The target is a FeoA family protein from Exiguobacterium: MTDLAMIPIGKPVVMTDLNKIEDRLRRRLLALGFYEGCPIVVRRRASFQGPLTIEQRDHHQMIAIRKSDAKNIGVFLP

The starting antibody Fv, with heavy (H:) and light (L:) chains each numbered sequentially, is: VH: EVQLAESGGGLVQPGGSLRLSCAASGFTFSDALMHWVRQVTGNGLEWVSTIFPSGTTLYSDSVKGRFTVSRENAKNALFLQINGLRAGDTAVYYCARTRQGSGGALDLWGRGTLVTVSS VL: DIQMTQSPSSLSASLGDRVTITCRASQTDFNKVNWYQQKPGKAPKLLIYGTSNLHIGVPSRFSGSGSGTDFTLTISSLQPEDFATYYCQQGYVFNANTFGQGTRLEIK

Predicted complex (target, then binder):
């Protein structure tokens, strides 16, 4: 399964699996419009082990995701 | 030998139900994004539903709440349960595949199965 | 919601002609377009994916281009086997995965 931590900056992908992350993070993602089936893009990556900033494409909301959490978010590359 | 084959179409009364099947062969089904697309005779193509390898499902607004897509990866099979059928659901139903990195393209199609909703 | 509008809805052309079919998306962002050919009684077949990539086995007289909201399929020299209906489709936003209404190409 392809995970969010492997995705290059600027490559559009679809979030497909949010079941492996903590409930608090999942609820925060949903509140910001990041849902399973949602088109997103990685806008920034800190070097090495730092967080990823992702943008959902419908309303351009952004959130920073720790790399450890991004490894547990499934995605599909169109 | 890479192919998709739909079955389960037929004649049904309004309000009735059918279960469509799509048998896949010649590729790694569990990695594929699968779709249902329908076409009224003489008309254009209409996307119906998508199911991801993870099992996440998406539906067009015209079928939400009435249609259910599912997959059994161990059997290389895709299904569409179609309930509450109406005259507007009369169409040829195709299953189709998308592979990662293909621009979301439907690169493999079955021959289709006809669903007819009688009056 | 992304709507895909094709033009023309039908087209007559002579063998050897250059034919251009257009597809317009109602919104910008993430727009890549795939093109399909469908002959009567047959399933659609992929021609072009990701706007400009020729699918394997498709003759080189087919090409695709475009960006933003405007996309084209071009047949550089029309052949008898190109009589068909052509569809565009956007597949990057799967919850709005939509096809254009189709363009019927008839040979004079």
């Amino acid at each position: 399964m392809t995970d969010l931590a492997m995705i290059p900056i600027g490559k559009p992908v679809v979030m497909t699996d949010l079941n492996k992350i903590e409930d608090r993070l999942r609820r925060r993602l949903l509140a910001l419009g990041f849902y399973e089936g949602c088109p997103i893009v990685v806008r920034r990556r800190a070097s090495f082990q730092g967080p990823l900033t992702i943008e959902q494409r419908d309303h351009h909301q952004m959130i920073a995701i720790r790399k450890s959490d991004a490894k547990n978010i499934g995605v599909f590359l169109p | 030998e890479v192919q998709l084959a739909e079955s389960g179409g037929g004649l049904v009364q309004p309000g009735g139900s059918l279960r469509l099947s799509c048998a896949a062969s010649g590729f790694t089904f569990s990695d594929a994004l699968m779709h249902w697309v329908r076409q009224v005779t003489g008309n254009g193509l209409e996307w119906v539903s998508t199911i991801f390898p993870s099992g996440t499902t998406l539906y067009s607004d015209s079928v939400k709440g009435r249609f259910t897509v599912s997959r059994e990866n161990a059997k290389n099979a895709l299904f569409l349960q179609i309930n509450g059928l109406r005259a507007g659901d009369t169409a040829v139903y195709y299953c189709a595949r998308t592979r990662q990195g293909s621009g979301g393209a439907l690169d493999l199609w079955g021959r289709g199965t006809l669903v007819t909703v009688s009056s | 919601d992304i709507q895909m509008t094709q033009s023309p809805s039908s087209l007559s052309a002579s063998l050897g002609d250059r034919v251009t079919i257009t597809c317009r998306a109602s919104q910008t962002d993430f727009n890549k377009v795939n093109w399909y050919q469908q002959k009567p009684g047959k399933a659609p077949k992929l021609l072009i994916y990701g706007t400009s990539n020729l699918h394997i086995g498709v003759p080189s007289r087919f090409s695709g281009s475009g960006s933003g909201t405007d996309f084209t399929l071009t047949i550089s020299s029309l052949q008898p086997e190109d009589f068909a209906t052509y569809y565009c489709q956007q597949g990057y936003v799967f919850n709005a995965n939509t096809f254009g209404q189709g363009t019927r190409l008839e040979i004079k």

All structures and outcomes described here are computed predictions, and none has been measured.

## Mutant 1

Is H:p.Ser54Asn/H:p.Gly101Pro/H:p.Gly103Tyr favourable or unfavourable for binding? In the starting design, the first parent, H:Ser54 and H:Gly101 hydrogen-bond to the backbones of target Thr16 and Leu77 respectively, while H:Gly103 grazes target Pro78.

Strongly unfavourable, by prediction. The mutant cannot be placed reliably on the target. Proline lacks an amide hydrogen and restricts the backbone, so it may upset the pairing with Leu77, though the other substitutions could also contribute.

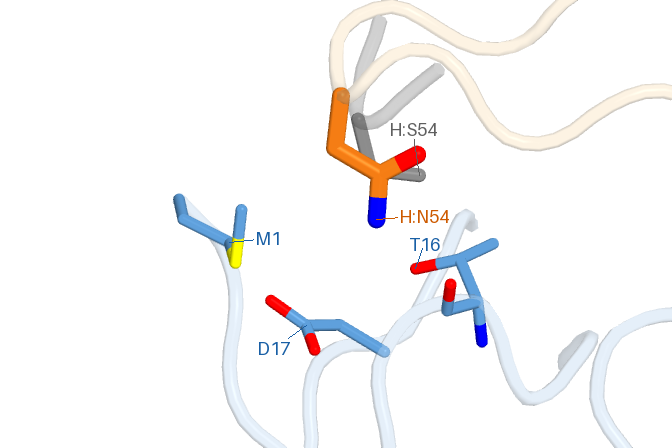
H:p.Ser54Asn overlaid on the parent's pose, with the old side chain gray, the new one orange, and target Met1, Thr16 and Asp17 blue. Dashes in these pictures mark polar contacts in a single prediction; the text goes by what most predictions agree on, which may be fewer bonds.

## Mutant 2

Which way does H:p.Asp31Ile/H:p.Gly104Val/L:p.Tyr92Ser shift affinity? H:Asp31 has no lasting contact, H:Gly104 brushes target Pro78, and L:Tyr92 rests on target Pro12 and Pro78.

Downward; predicted affinity drops sharply. No convincing complex emerges. Aromatic rings stack well against proline, so serine probably gives up useful packing, and valine may crowd the heavy-chain loop.

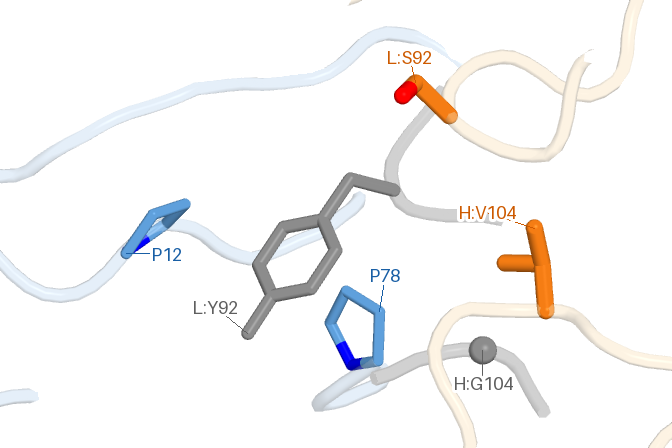
L:p.Tyr92Ser and H:p.Gly104Val beside target Pro12 and Pro78.

## Mutant 3

Is H:p.Arg99Lys/L:p.Phe94Leu harmful or helpful? H:Arg99 only just reaches target Phe76, while L:Phe94 lies against target Val14 and Phe76.

Harmful, according to the prediction, and the binding geometry becomes uncertain. Both substitutions are conservative, but leucine may cover this hydrophobic patch less fully than a ring does.

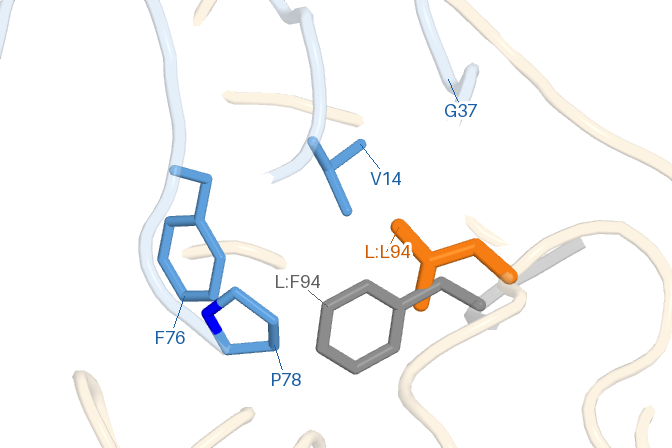
L:p.Phe94Leu with target Val14, Gly37, Phe76 and Pro78.

## Mutant 4

Does H:p.Gly101Asn/H:p.Gly104Glu/L:p.Val93Trp favour binding? H:Gly101 pairs backbone to backbone with target Leu77, while H:Gly104 and L:Val93 skim target Pro78 and Pro39 respectively.

It is predicted to be very unfavourable, with no dependable pose. All three side chains grow, which suggests crowding. Glutamate may also sit poorly near the carboxylate of Pro78, the last residue of the target chain.

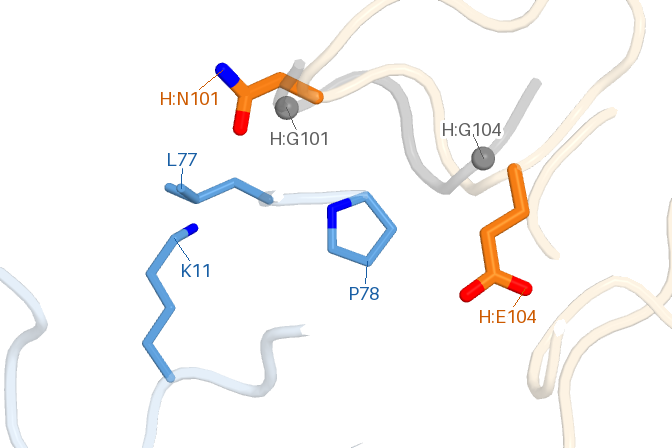
H:p.Gly101Asn and H:p.Gly104Glu near target Lys11, Leu77 and Pro78.

## Mutant 5

In which direction does H:p.Phe52Leu/H:p.Gly103Leu move affinity? H:Phe52 spans target Val14, Thr16 and Phe76, and H:Gly103 lightly touches target Pro78.

Downward; computed affinity falls a long way, and the new contacts cannot be trusted. Leucine may be too small to bridge two target strands as H:Phe52 does, or too large for the space around H:Gly103.

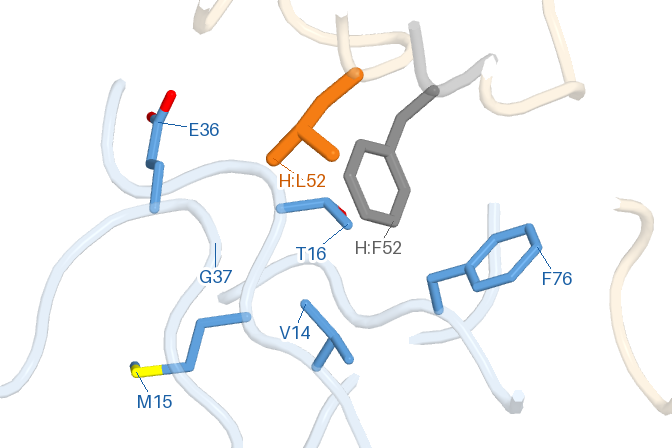
H:p.Phe52Leu among target residues including Val14, Thr16 and Phe76.

## Mutant 6

Does L:p.Thr28Gln/L:p.Asp29Ile/L:p.Tyr92Trp harm or help? L:Thr28 makes no stable contact, L:Asp29 forms a salt bridge with target Arg57, and L:Tyr92 sits on target Pro12 and Pro78.

It helps predicted binding, and this mutant becomes the parent. L:Trp92 covers target Pro12, Pro39 and Val41. L:Gln28 and L:Ile29 hold no steady contact, so the salt bridge goes, and L:Phe30 also leaves Arg57. Elsewhere, H:Gln100 gains a hydrogen bond to the backbone of target Leu77, while L:Lys32 meets Pro12 and bonds to the Pro78 backbone. The broader ring plausibly suits this nonpolar patch, although the gain belongs to the three substitutions together.

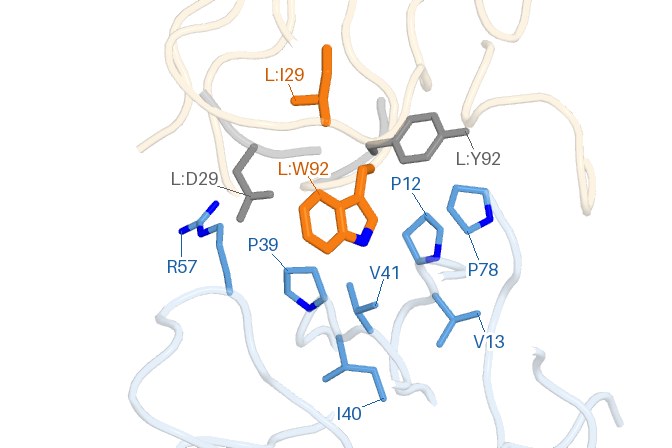
L:p.Tyr92Trp and L:p.Asp29Ile with target residues including Pro12, Pro39, Val41 and Arg57.

## Mutant 7

Is H:p.Gln100Ile/L:p.Phe30Trp favourable or unfavourable? H:Gln100 leans on target Phe76 and bonds to the backbone of target Leu77, while L:Phe30 contacts target Pro12 and Val41.

Highly unfavourable in the model, which finds no clear binding position. Isoleucine's side chain cannot hydrogen-bond, and tryptophan may be too bulky beside L:Trp92.

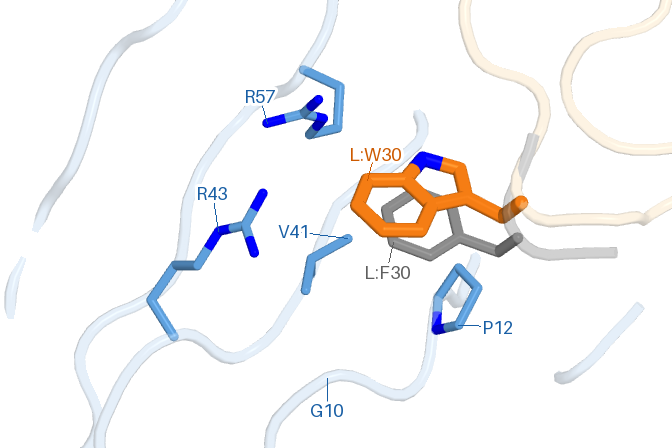
L:p.Phe30Trp with target Gly10, Pro12, Val41, Arg43 and Arg57.

## Mutant 8

Where does H:p.Gln100Met/L:p.Phe30Tyr/L:p.Phe94Ala take affinity? H:Gln100 engages target Phe76 and Leu77, L:Phe30 meets target Pro12 and Val41, and L:Phe94 rests on target Val14.

Downward; affinity is expected to drop. H:Met100 packs against target Thr2, Phe76 and Leu77 without the hydrogen bond, and L:Ala94 loses hold of the target. L:Tyr30 keeps its packing and bonds to target Arg43, while H:Leu58 reaches target Gly37. The losses seem to outweigh these additions.

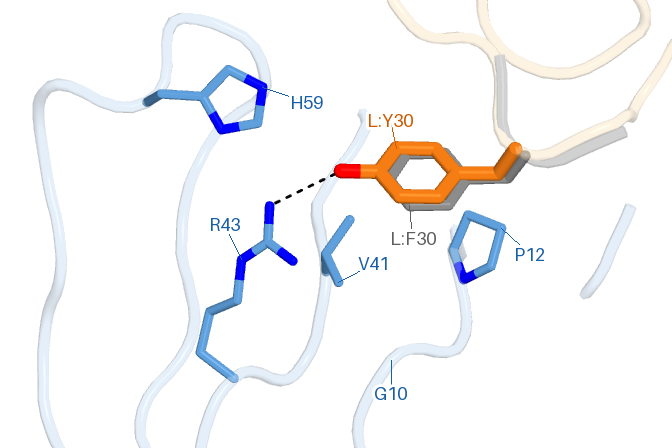
L:p.Phe30Tyr with target Gly10, Pro12, Val41, Arg43 and His59.

## Mutant 9

Is H:p.Pro53Asp/L:p.Gln27Tyr harmful or helpful? In this parent H:Pro53 has no persistent contact, and L:Gln27 grazes target Arg57.

Helpful, the prediction says, and both substitutions pass into the new parent. H:Asp53 is similarly unengaged, and L:Tyr27 still only grazes Arg57, so these contacts do not explain the gain.

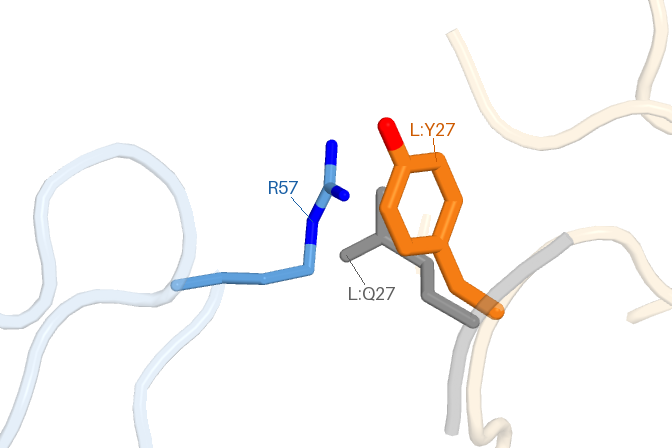
L:p.Gln27Tyr beside target Arg57.

## Mutant 10

Is H:p.Gly55Asp/H:p.Ala105Ser favourable or unfavourable? Neither original residue touches the target consistently.

Neither; predicted binding looks about the same, and the parent is kept. The new side chains also stay clear of the target, which probably explains why they are tolerated.

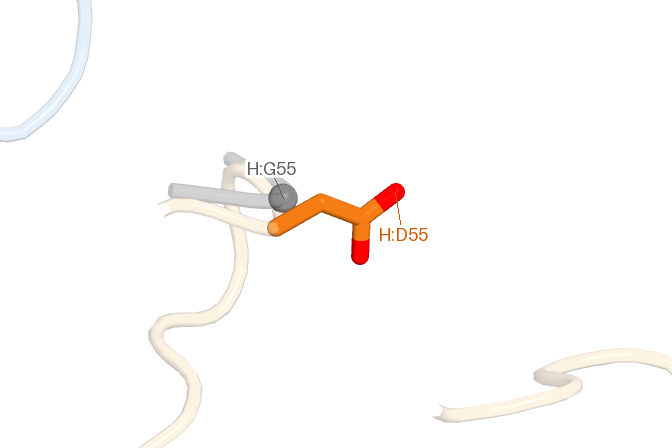
H:p.Gly55Asp, with no target residue near enough to draw.

## Mutant 11

Which way does L:p.Tyr27Gln/L:p.Trp92Gly shift affinity? L:Tyr27 brushes target Arg57. In the current parent, L:Trp92 contacts target Pro12, Pro39, Ile40, Val41 and Arg57 and hydrogen-bonds to the backbone of target Val13.

Steeply downward, by prediction, with no credible pose remaining. Removing the whole indole ring is the likeliest cause, though the reversion at light-chain position 27 may add to it.

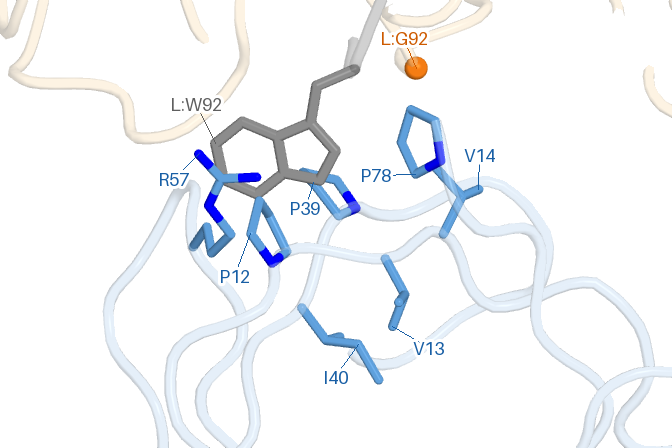
L:p.Trp92Gly with target residues including Pro12, Val13, Pro39 and Ile40.

## Mutant 12

Does H:p.Ser54Asn/H:p.Thr98Gly/H:p.Gly101Arg harm or help? H:Ser54 touches target Thr16 and bonds to its backbone, H:Thr98 abuts target Phe76, and H:Gly101 pairs with target Leu77.

It does considerable harm to predicted binding, and the complex is poorly defined. Glycine presumably leaves a gap beside Phe76, while arginine may not fit where the two backbones meet.

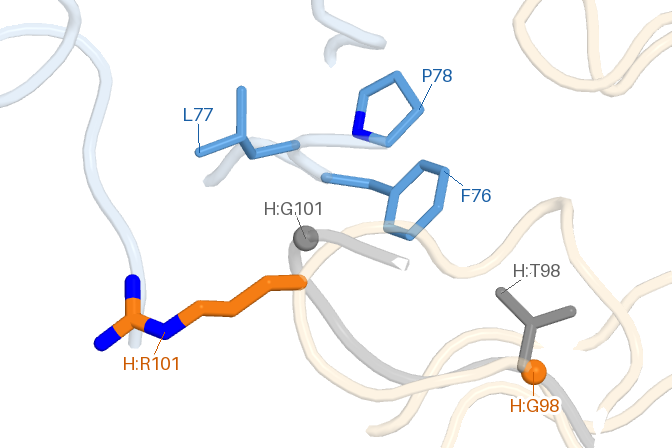
H:p.Gly101Arg and H:p.Thr98Gly overlaid on the parent's pose, with target Phe76, Leu77 and Pro78.

## Mutant 13

Does H:p.Leu33Glu/L:p.Tyr27Gln favour binding? H:Leu33 presses on target Phe76, and L:Tyr27 lies at the edge of target Arg57.

It is computed to be strongly unfavourable and yields no reliable arrangement. Burying a carboxylate against a phenyl ring is costly, which may account for the result, although the loss of L:Tyr27 cannot be separated from it.

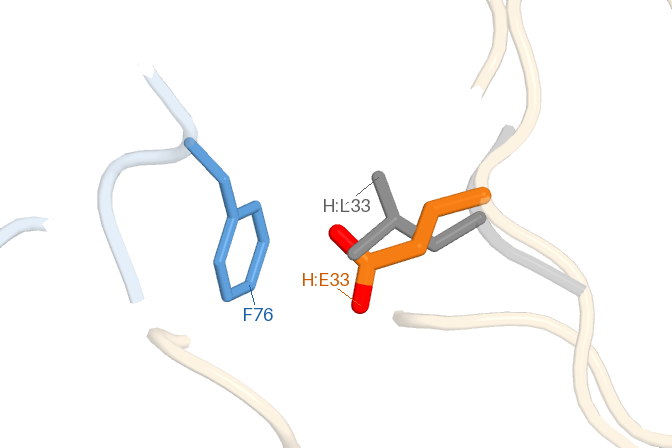
H:p.Leu33Glu overlaid on the parent's pose beside target Phe76.

## Mutant 14

In which direction does H:p.Leu58Met/H:p.Gly104Ser move affinity? H:Leu58 skims target Gly37, and H:Gly104 skims target Phe76 and Pro78.

Downward; modelled affinity drops greatly. Both new residues keep those faint contacts, but L:Lys32 no longer packs against target Pro12, and L:Trp92 loses its bond to target Val13. A small heavy-chain change may therefore alter how the light chain is seated.

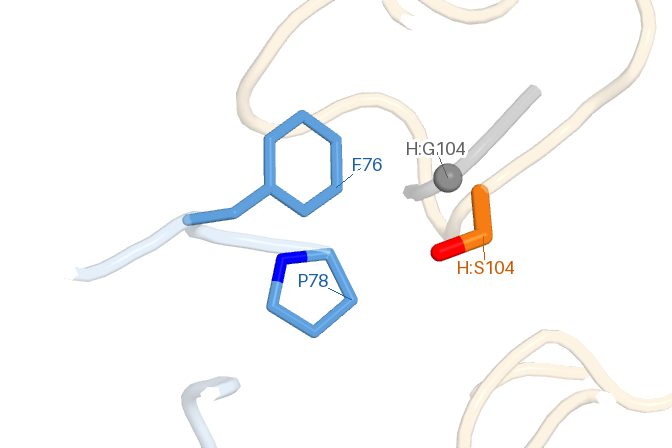
H:p.Gly104Ser near target Phe76 and Pro78.

## Mutant 15

Is H:p.Ala105Ser/L:p.Tyr27Gln/L:p.Trp92Tyr harmful or helpful? H:Ala105 has no regular contact, L:Tyr27 grazes target Arg57, and L:Trp92 covers the patch around target Pro12 and Pro39 while bonding to target Val13.

Very harmful, by prediction. L:Tyr92 keeps the prolines but misses target Ile40, Val41, Arg57 and the Val13 bond, and L:Lys32 slips off Pro12. Since H:p.Ala105Ser is tolerated in mutant 10, suspicion falls on the light-chain pair.

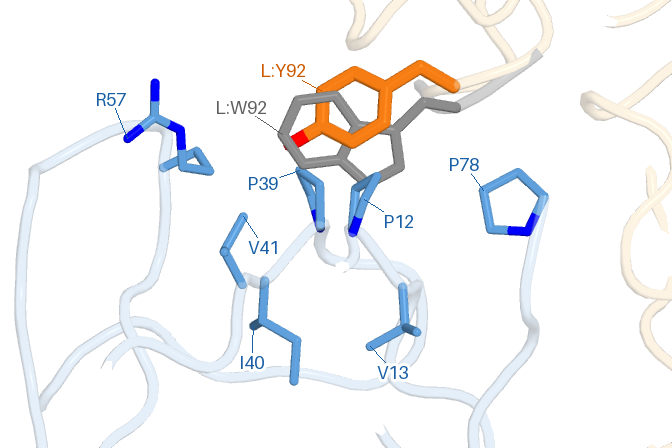
L:p.Trp92Tyr with target residues including Pro12, Val13, Pro39 and Val41.

## Mutant 16

Is H:p.Gln100Trp/H:p.Gly101Val/L:p.Lys32Leu favourable or unfavourable? Both heavy-chain residues bond to the backbone of target Leu77, and H:Gln100 also touches target Phe76. L:Lys32 lies against target Pro12 and Pro78, bonding to the latter's backbone.

Deeply unfavourable in the prediction, with no settled pose. The target's exposed backbone probably needs polar partners and room for a close approach, which these hydrophobic replacements supply poorly.

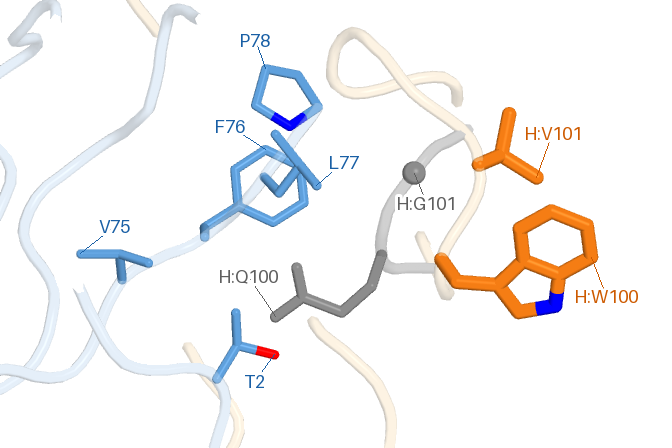
H:p.Gln100Trp and H:p.Gly101Val overlaid on the parent's pose, with target Thr2, Val75, Phe76, Leu77 and Pro78.

## Mutant 17

Where does L:p.Gln28Thr/L:p.Ile29Asp/L:p.Trp92Tyr take affinity? L:Gln28 and L:Ile29 lack stable contacts, while L:Trp92 spans target Pro12, Pro39, Ile40, Val41 and Arg57 and bonds to target Val13.

Downward; predicted affinity falls sharply on undoing the substitutions of mutant 6. L:Tyr92 reaches only target Pro12 and Pro78. L:Asp29 and L:Phe30 return to Arg57, and H:Leu58 meets target Gly37, but H:Gln100 and L:Lys32 lose their hydrogen bonds, and L:Lys32 leaves Pro12. Together with mutant 15, this suggests that tyrosine cannot stand in for tryptophan here.

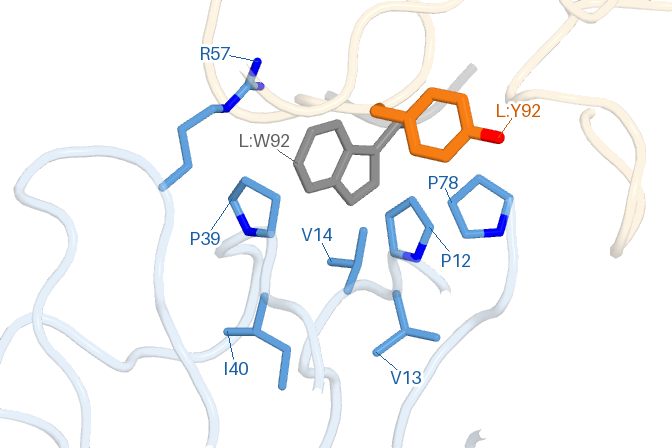
L:p.Trp92Tyr with target residues including Pro12, Pro39, Arg57 and Pro78.

## Mutant 18

Does H:p.Leu33Tyr/H:p.Ser54Asn/H:p.Gln100Glu harm or help? H:Leu33 and H:Gln100 touch target Phe76, while H:Ser54 and H:Gln100 bond to the backbones of target Thr16 and Leu77 respectively.

It harms modelled binding severely. H:Tyr33 stays on Phe76, and H:Asn54 keeps the Thr16 bond while touching target Met1. H:Glu100 bonds to target Thr2 and rests on Leu77, giving up Phe76 and the backbone bond. H:Phe52 also leaves target Val14, and H:Thr56 loses its bond to target Glu36, suggesting that the heavy chain has shifted.

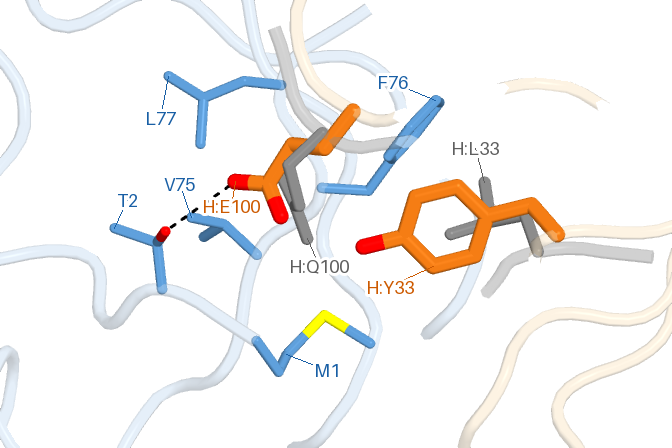
H:p.Gln100Glu and H:p.Leu33Tyr with target Met1, Thr2, Val75, Phe76 and Leu77.

## Which design comes out best?

Mutant 9, which carries H:p.Pro53Asp/L:p.Gln27Tyr/L:p.Thr28Gln/L:p.Asp29Ile/L:p.Tyr92Trp relative to the start, is predicted to bind far better than the starting design, with moderate confidence in its modelled interface.

Its sequence is: VH: EVQLAESGGGLVQPGGSLRLSCAASGFTFSDALMHWVRQVTGNGLEWVSTIFDSGTTLYSDSVKGRFTVSRENAKNALFLQINGLRAGDTAVYYCARTRQGSGGALDLWGRGTLVTVSS VL: DIQMTQSPSSLSASLGDRVTITCRASYQIFNKVNWYQQKPGKAPKLLIYGTSNLHIGVPSRFSGSGSGTDFTLTISSLQPEDFATYYCQQGWVFNANTFGQGTRLEIK

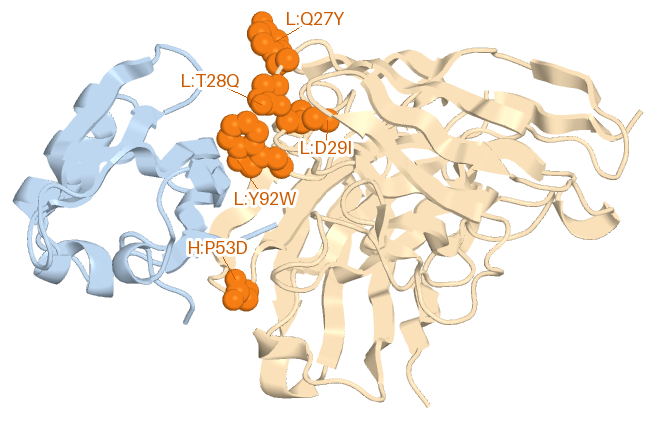
The whole final complex, with the target pale blue, the binder pale orange, and side chains that differ from the start as orange spheres.

## What does this target want from a binder?

Every mutant combines substitutions, so preferences at single positions are inferences. The predictions favour broad aromatic cover of target Pro12, Pro39 and Val41, led by L:Trp92 with support from L:Phe30 and L:Val93. Around target Phe76 they favour snug, uncharged packing from H:Leu33, H:Phe52 and H:Thr98.

They also favour hydrogen bonds to the target's backbone: H:Gln100 and H:Gly101 to Leu77, L:Lys32 to Pro78, L:Trp92 to Val13, and the small polar H:Ser54 and H:Thr56 to Thr16. The salt bridge to target Arg57 appears dispensable.

The predictions disfavour adding side chains at H:Gly101, H:Gly103 or H:Gly104, shrinking H:Phe52, L:Trp92 or L:Phe94, placing an acid against target Phe76, and trading hydrogen bonds to the target's backbone for hydrophobic bulk.